Researcher: The target is a cyanophycin synthase-like N-terminal domain-containing protein from Eggerthellaceae.

Target sequence: MSAQGTAPLVIERLTVRADRVVCDVVLAPGVPRRTTPELAARVRAAHPHVPRHACVNDEGDTFAAVMDHTSLPHLLEHLVIDFQTRAAVRRGDGAEAGSAAAYADAGAALDAVFVGTTEWTDEAAGRARIEVSFLDDLVALRAFRDAIAFLGDAMVR

Starting minibinder: GEVILILTADAAMREAEQVVEVAQEFLEHYARAKGVSAADYEITVREIRDPDDGSELHEITVSRR

Modelled complex:
Amino acid sequence: MSAQGTAPLVIERLTVRADRVVCDVVLAPGVPRRTTPELAARVRAAHPHVPRHACVNDEGDTFAAVMDHTSLPHLLEHLVIDFQTRAAVRRGDGAEAGSAAAYADAGAALDAVFVGTTEWTDEAAGRARIEVSFLDDLVALRAFRDAIAFLGDAMVR
Amino acid sequence: GEVILILTADAAMREAEQVVEVAQEFLEHYARAKGVSAADYEITVREIRDPDDGSELHEITVSRR
């Protein structure tokens, strides 16, 4: 049980294609398939753009509509997008570009650049596939690592 | 040994060493999360061809020794 709480989703494969990264993940044993309001609150605090992401769902136009009751792989997708957005804003850092206001403004524009999809490949086994576009493939690969680490932290507390 | 992660990247866009660095970062995170030693794992590289378009890929595998 112990180590499980720091790695709720285990990435088994990351494949860089021409226009996207394909990620195969499996839920660690005992990890719930769906988010909760408590997890959503922690995500909102650390990643304030995530609720505003455009998101195809049955409940609204943005991820906020489903964020507290969607699949964990779906949340991972949106976290990966946000980590890529943060990296893109930092790379654009001149003397003034790294401010909170610059992130807020740039984040909205970059949300339209990064597209993702998530689906269960075997829901009974807790297996999902996430596909996310990128500007820089190594940044995208690291965004997956950072997003997994964030979820491990957020779900233990 | 047991494979815990596979990364691939287009060899025309990236050197294998760049992808290995990312794989090492993943391994370090995995080892910390599971309470195991990263030294018990190895990272190997092979060159493969994408069966769909024939492009050359670096395939990086992290597996238990």
């Amino acid at each position: 049980m112990s180590a499980q709480g720091t790695a709720p989703l285990v990435i088994e494969r990351l494949t860089v294609r021409a226009d996207r990264v394909v990620c195969d993940v499996v839920l660690a044993p005992g990890v719930p398939r769906r988010t909760t309001p408590e997890l959503a609150a922690r995500v909102r605090a650390a990643h304030p753009h995530v609720p505003r992401h455009a998101c195809v769902n049955d409940e609204g136009d943005t991820f906020a509509a489903v964020m507290d009751h969607t699949s964990l792989p779906h949340l991972l997708e949106h976290l990966v997008i946000d980590f890529q957005t943060r990296a893109a804003v930092r790379r654009g850092d001149g003397a003034e570009a790294g401010s909170a206001a610059a992130y807020a403004d740039a984040g909205a524009a970059l949300d339209a650049v990064f597209v993702g999809t998530t689906e269960w490949t075997d829901e009974a086994a807790g297996r999902a596939r996430i596909e996310v576009s990128f500007l820089d493939d190594l940044v995208a690969l690291r965004a997956f690592r950072d997003a997994i680490a964030f979820l491990g932290d957020a779900m233990v507390r | 040994g047991e494979v815990i992660l596979i990364l691939t990247a287009d060899a025309a866009m990236r050197e294998a060493e760049q992808v290995v660095e990312v794989a090492q970062e993943f391994l370090e995170h995995y080892a910390r999360a599971k309470g195991v030693s990263a030294a018990d794992y190895e990272i190997t590289v092979r060159e493969i061809r994408d069966p769909d378009d024939g492009s050359e890929l670096h395939e990086i595998t992290v597996s238990r020794r």

All structures and binding effects discussed here are predicted, not measured.

The first design combines L7P and E25M. Binder Leu7 rests against target Leu14, and binder Glu25 forms salt bridges with target Arg142 and Arg145. What happens?

Modeller: The pair is predicted to be very damaging, with no reliable bound arrangement. Proline may distort the binder's first strand, while methionine gives up the charge that complements the arginines. Either could be responsible.

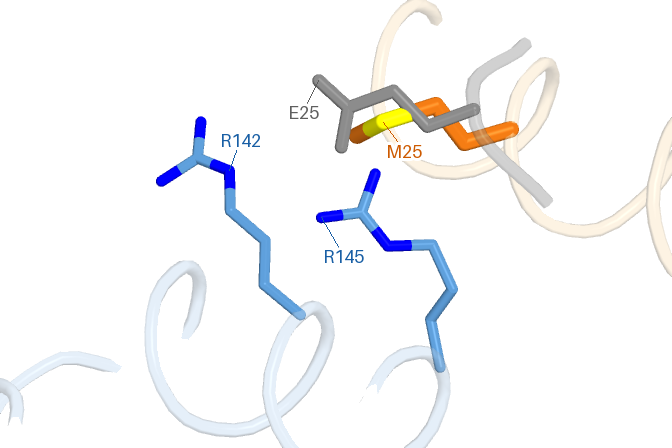
E25M beside target Arg142 and Arg145, with the old side chain gray, the new one orange and target residues blue. Throughout, dashed lines are the polar contacts of just the one model drawn; a bond that most other predictions lack is treated as absent in the text.

Researcher: What about V22K with F26Y? Binder Val22 touches target Leu141 and Arg142, while binder Phe26 meets target Leu14, Leu141, Phe144 and Arg145.

Modeller: The calculation strongly disfavors them and cannot place the binder with confidence. A charge and a hydroxyl probably suit this largely nonpolar patch poorly, especially with lysine near target Arg142.

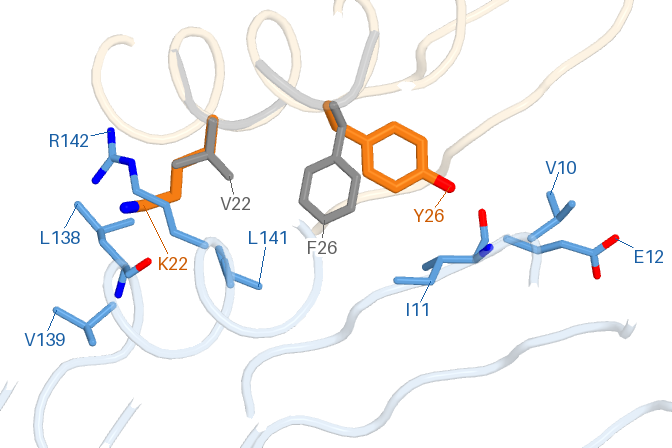
V22K and F26Y overlaid on the earlier pose, near target Ile11, Leu138, Leu141 and Arg142.

Researcher: And Q18E with E25V? Binder Gln18 lies against target Leu138, and binder Glu25 pairs with the target arginines.

Modeller: The modelled interface deteriorates sharply, leaving no dependable complex. Placing a charge beside leucine could be costly, as could removing the salt bridges.

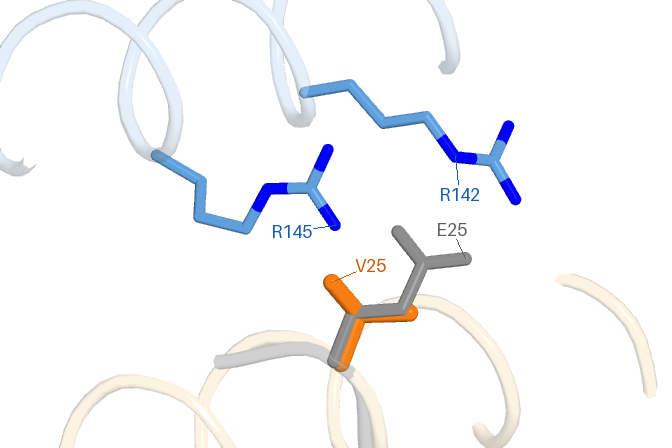
E25V overlaid on the earlier pose, with target Arg142 and Arg145.

Researcher: E59D shortens a residue in the binder's third strand that only grazes target Arg13. How does it fare?

Modeller: It is predicted to impair binding. Yet Asp59 forms a salt bridge with that arginine, and binder Ala9 gains contact with target Val16, so the contacts do not explain the result.

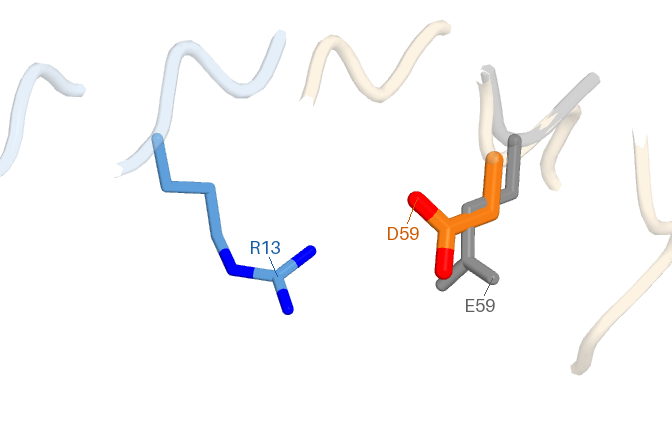
E59D beside target Arg13.

Researcher: Next are R14V and F26A. Arg14, in a binder loop, pairs with target Asp136 and Asp137 and touches Leu138. Binder Phe26 covers the patch around target Phe144.

Modeller: This design is heavily disfavored, and no convincing binding mode emerges. It likely sacrifices both charge pairing and nonpolar burial, though their shares cannot be separated.

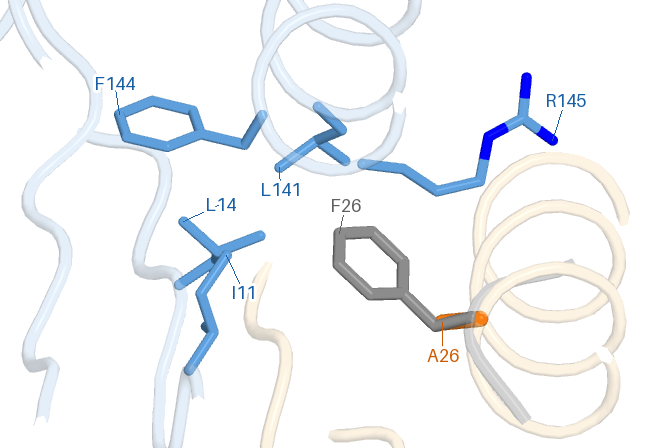
F26A overlaid on the earlier pose, among target Ile11, Leu14, Leu141, Phe144 and Arg145.

Researcher: What of Q18P with F26I, changing the helix residues that meet target Leu138 and the Phe144 patch?

Modeller: Together they are predicted to improve binding greatly, and this becomes the current lead. Pro18 still touches target Leu138, while Ile26 retains only target Arg145. Binder His29, Tyr30 and Ala33 gain contacts with target Ile148, Val10 and Ala7, respectively. Proline may suit the beginning of the helix, and the helix may settle differently, but neither mutation can be credited alone.

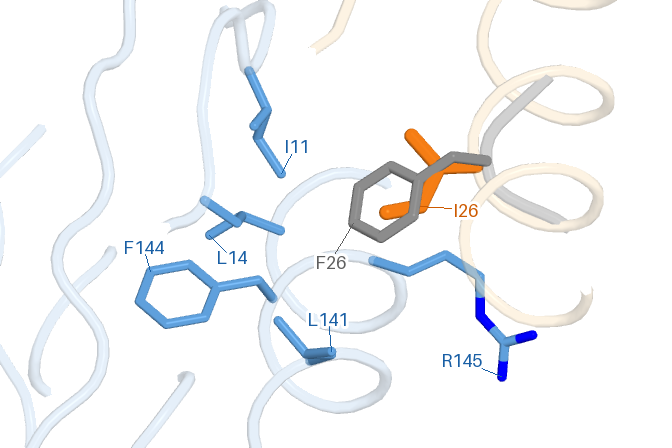
F26I among target Ile11, Leu14, Leu141, Phe144 and Arg145.

Researcher: A38V alters a binder loop residue with no lasting target contact. Does it matter?

Modeller: It is predicted to be tolerated, with about the same result, and is not carried forward. Valine makes no consistent contact either.

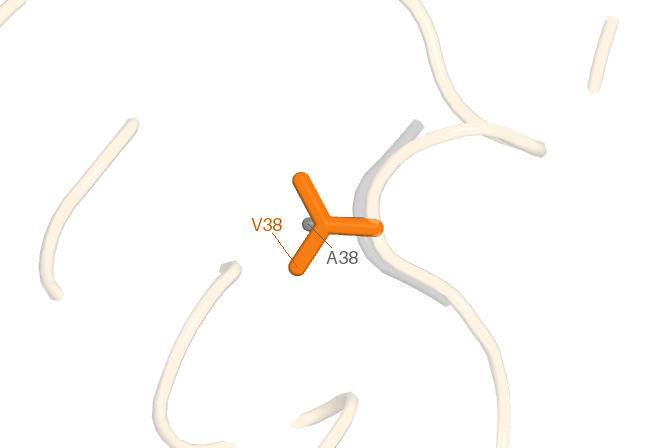
A38V, with no target residue close enough to draw.

Researcher: How about I6D? Binder Ile6 makes backbone hydrogen bonds with target Glu12 and Leu14 and leans on Arg13.

Modeller: The calculation strongly disfavors it. Asp6 keeps only the bonding to target Leu14, and the binder helix loses packing against target Arg145, Ile148 and Val10. Aspartate is a poor strand former, which may outweigh any attraction to the nearby arginine.

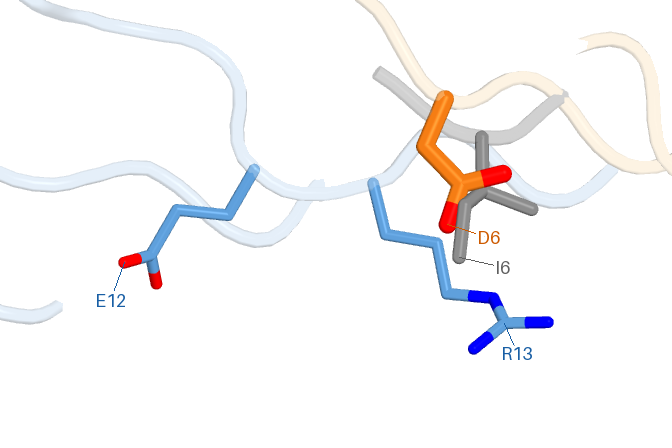
I6D beside target Glu12 and Arg13.

Researcher: Suppose R14V comes with A33K. Binder Arg14 pairs with the target aspartates, while binder Ala33 touches target Ala7 and shares a backbone hydrogen bond with target Thr6.

Modeller: That is predicted to be severely damaging, with no trustworthy placement of the binder. Both designs containing R14V fare badly, suggesting that its salt bridges matter, but lysine could also crowd the helix end.

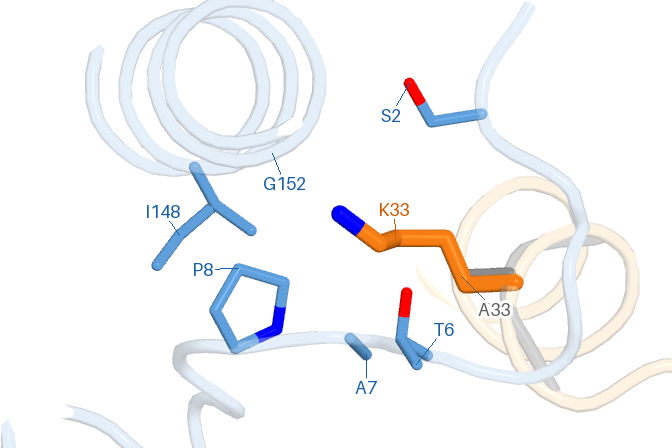
A33K overlaid on the earlier pose, near target Thr6, Ala7, Pro8 and Ile148.

Researcher: And D10W with P18F? Binder Asp10 has no stable partner, and binder Pro18 touches target Leu138.

Modeller: The modelled interface deteriorates. Trp10 reaches target Arg17 and Ala18, and Phe18 keeps the leucine contact. The added packing evidently falls short, perhaps because proline's backbone constraint is lost.

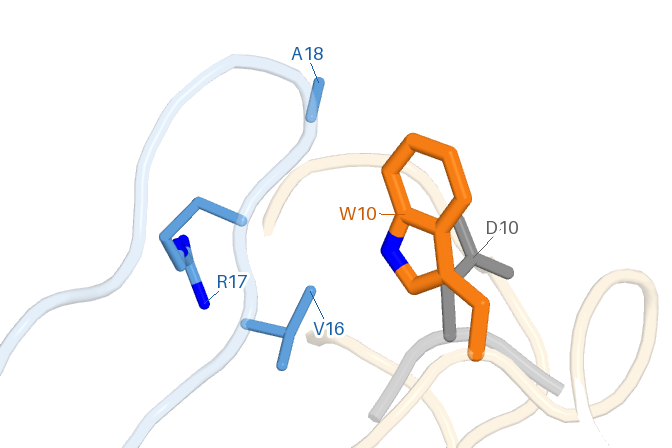
D10W beside target Val16, Arg17 and Ala18.

Researcher: What do I6M and A9W do? Binder Ile6 lies along target Glu12 to Leu14, and binder Ala9 touches target Val16.

Modeller: They are predicted to impair binding substantially. Both positions keep their contacts, and binder Leu7 and Met13 gain packing, but binder Asp50 loses its salt bridge to target Arg17. Methionine may support the strand less well, or tryptophan may be too bulky.

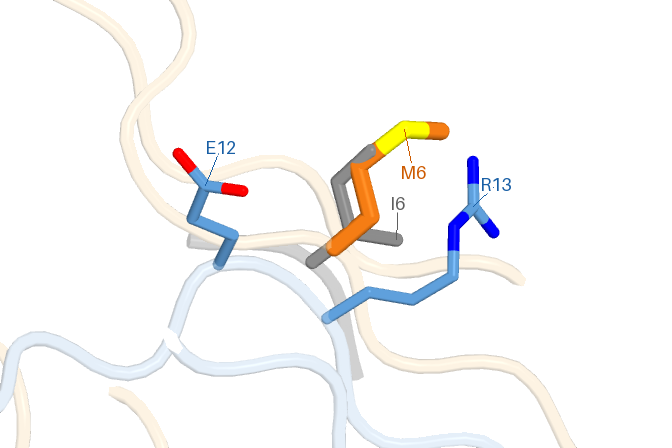
I6M beside target Glu12 and Arg13.

Researcher: Consider L7T with V19E. Binder Leu7 contacts target Leu14, while binder Val19 just brushes target Leu138 and Leu141.

Modeller: The pair is strongly disfavored, and the bound geometry is uncertain. Both mutations bring polar groups toward leucines, where they would probably shed water without finding new partners.

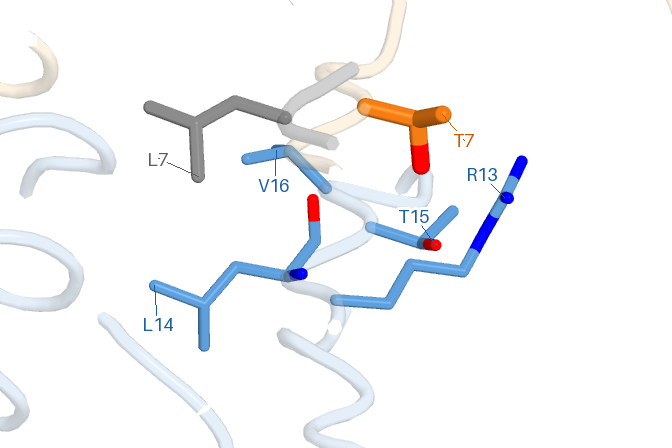
L7T overlaid on the earlier pose, along target Arg13 to Val16.

Researcher: What about T8Y alone? Binder Thr8 forms backbone hydrogen bonds with target Leu14 and Val16.

Modeller: It is predicted to be highly damaging. Tyr8 keeps those bonds and adds contact with target Arg13 and Thr15, but binder Ile6 loses its packing on that arginine, and binder Tyr30 and Ala33 lose theirs on target Val10 and Ala7. The ring may displace its neighbor and shift the binder.

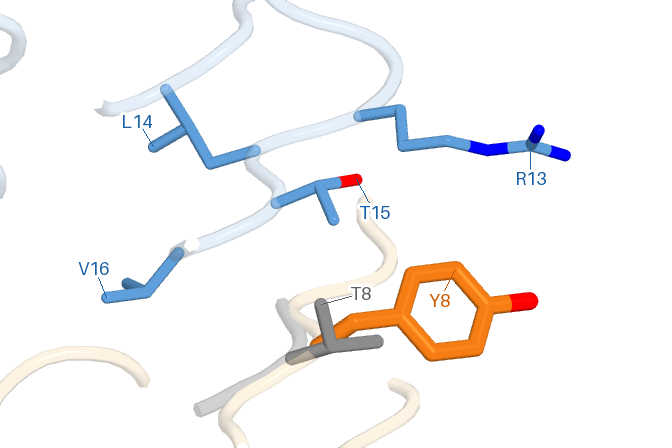
T8Y beside target Arg13, Leu14, Thr15 and Val16.

Researcher: And I4V with P18A? Binder Ile4 lightly touches target Ile11 and Glu12, and binder Pro18 sits against target Leu138.

Modeller: The modelled interface deteriorates greatly. Val4 only skims target Ile11, and Ala18 scarcely reaches the leucine, although binder Asp52 gains a salt bridge with target Arg17. Losing proline's packing and rigidity is a plausible cause, but I4V may contribute.

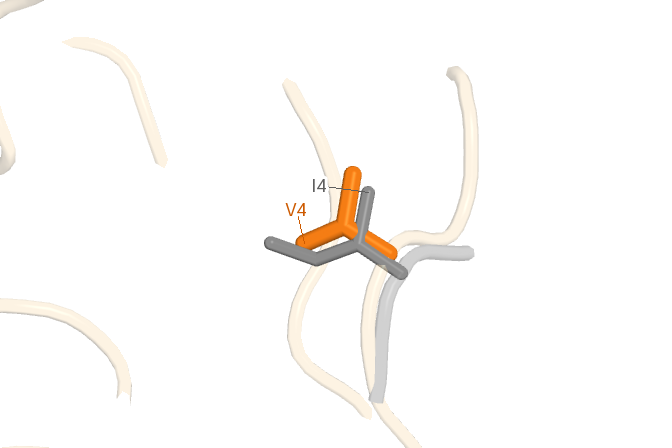
I4V, with no target residue near enough to draw.

Researcher: L7I changes the branching of the binder side chain on target Leu14. What follows?

Modeller: It is predicted to be advantageous and joins the current lead. Ile7 touches target Leu141 as well as Leu14. Its branching near the backbone probably suits the strand while letting it span the target's strand and helix.

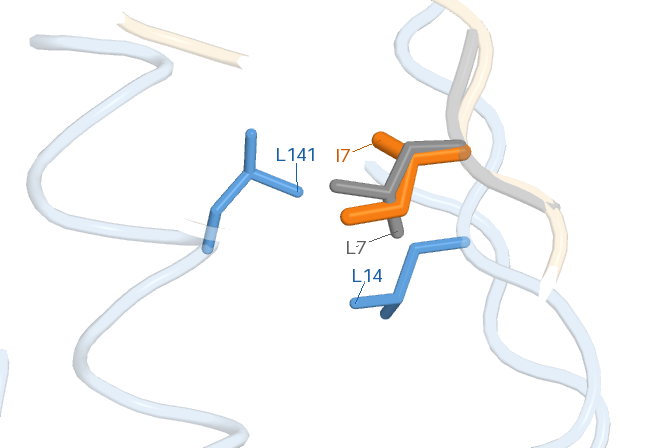
L7I with target Leu14 and Leu141.

Researcher: Next is A9I with I26F. Binder Ala9 touches target Val16, and binder Ile26 touches target Arg145.

Modeller: The calculation favors the pair, and both enter the current lead. Ile9 contacts target Val16 and Asp137, while the restored Phe26 meets target Ile11, Leu14, Phe144 and Arg145. Fuller nonpolar packing, from either or both, seems to outweigh some costs: binder Arg14 loses its salt bridge to target Asp136, and binder Arg32 approaches the like-charged target Arg145.

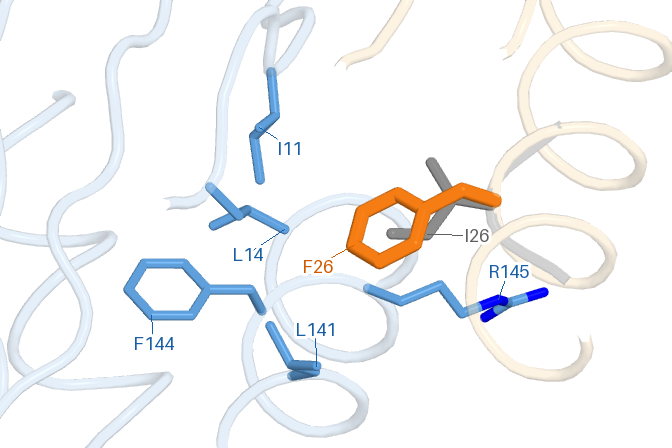
I26F among target Ile11, Leu14, Leu141, Phe144 and Arg145.

Researcher: How do F26Y and H29K compare? Binder Phe26 occupies that patch, and binder His29 rests on target Ala149.

Modeller: They are predicted to impair binding severely. Tyr26 keeps only target Arg145, and Lys29 lies against that same positive residue. A hydroxyl that resists burial would fit both designs containing F26Y, though charge repulsion may matter too.

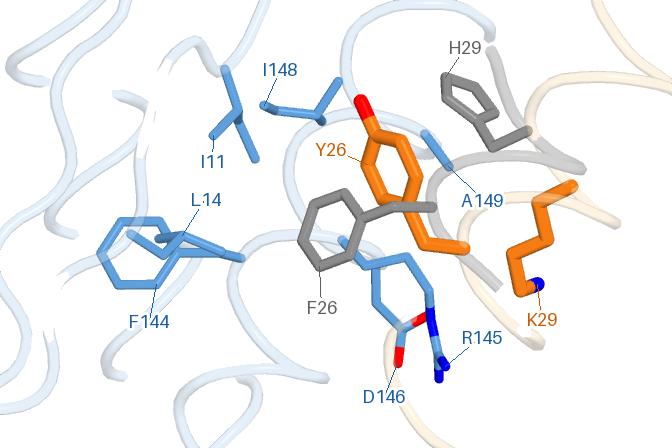
F26Y and H29K near target Ile11, Leu14, Phe144, Arg145 and Ala149.

Researcher: And H29D with K34W? Binder His29 and Lys34 touch target Ala149 and Ala7, respectively.

Modeller: These are predicted to be tolerated, with no clear difference, so the current lead stays. Asp29 forms a salt bridge with target Arg145, and Trp34 meets target Thr6, Val10 and Ala28. Binder Glu25 loses packing against target Arg142, so gains and losses may cancel.

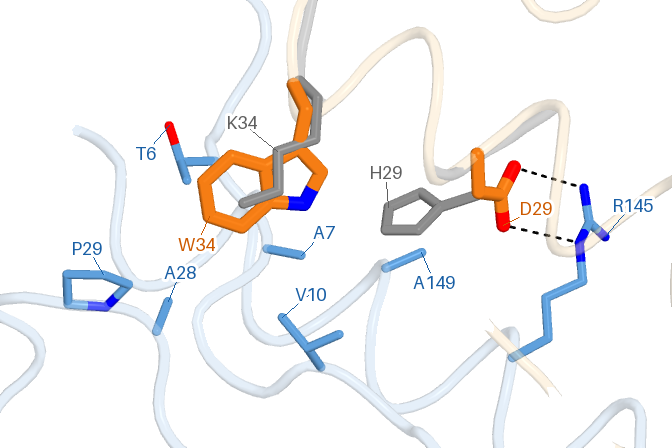
H29D and K34W near target Thr6, Ala7, Val10, Ala28, Arg145 and Ala149.

Researcher: What about T8Y with E25F? Binder Thr8 bonds to the target strand's backbone, and binder Glu25 pairs with target Arg142.

Modeller: The design is disfavored by the calculation. Tyr8 again meets target Arg13 and Thr15 as binder Ile6 loses its arginine contact. Phe25 touches target Arg145 but cannot form a salt bridge. Given its earlier effect alone, T8Y is a likely contributor, while the role of E25F is unclear.

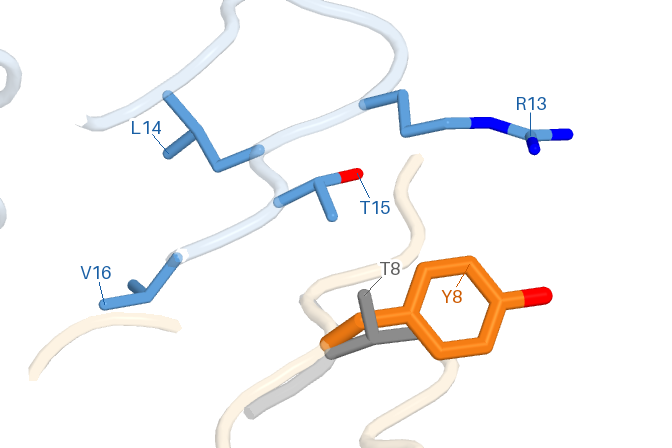
T8Y along target Arg13 to Val16.

Researcher: Which design is best overall?

Modeller: The one carrying L7I, A9I and Q18P, with Phe26 as in the start. Its interface is confidently modelled, and it is predicted to bind far better than the starting design.

Its sequence: GEVILIITIDAAMREAEPVVEVAQEFLEHYARAKGVSAADYEITVREIRDPDDGSELHEITVSRR

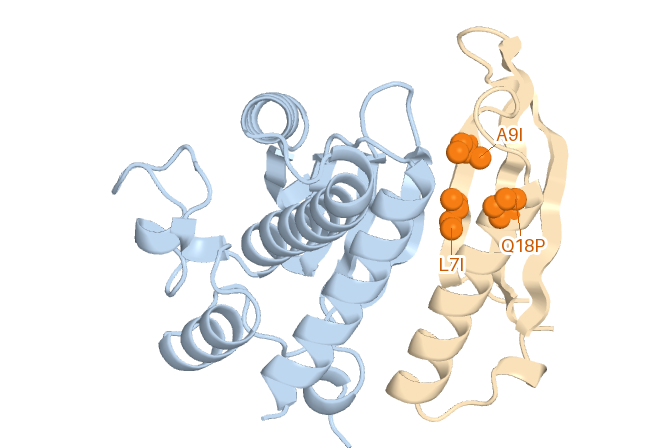
The whole final complex, with the target pale blue, the binder pale orange and side chains that differ from the start as orange spheres.

Researcher: What does this target want from a binder?

Modeller: The predictions favor a strand whose Ile6 and Thr8 pair with the backbone of target Glu12, Leu14 and Val16. Isoleucine at binder position 7 reaches target Leu14 and Leu141, and another at position 9 covers target Val16.

On the binder helix, they favor Pro18 against target Leu138, Val22 against target Leu141, and Phe26 in the nonpolar patch around target Phe144. Complementary charges flank this core, with binder Arg14 at target Asp137 and binder Glu25 at target Arg142. These preferences, like that at position 9, rest on paired mutations and are less certain individually.

The predictions disfavor aspartate at binder positions 6 and 59, tyrosine at 8, and designs that put proline in the pairing strand or polar groups in the core. Extra contacts from large aromatic residues bring no predicted gain in designs that place them at the edges of the site.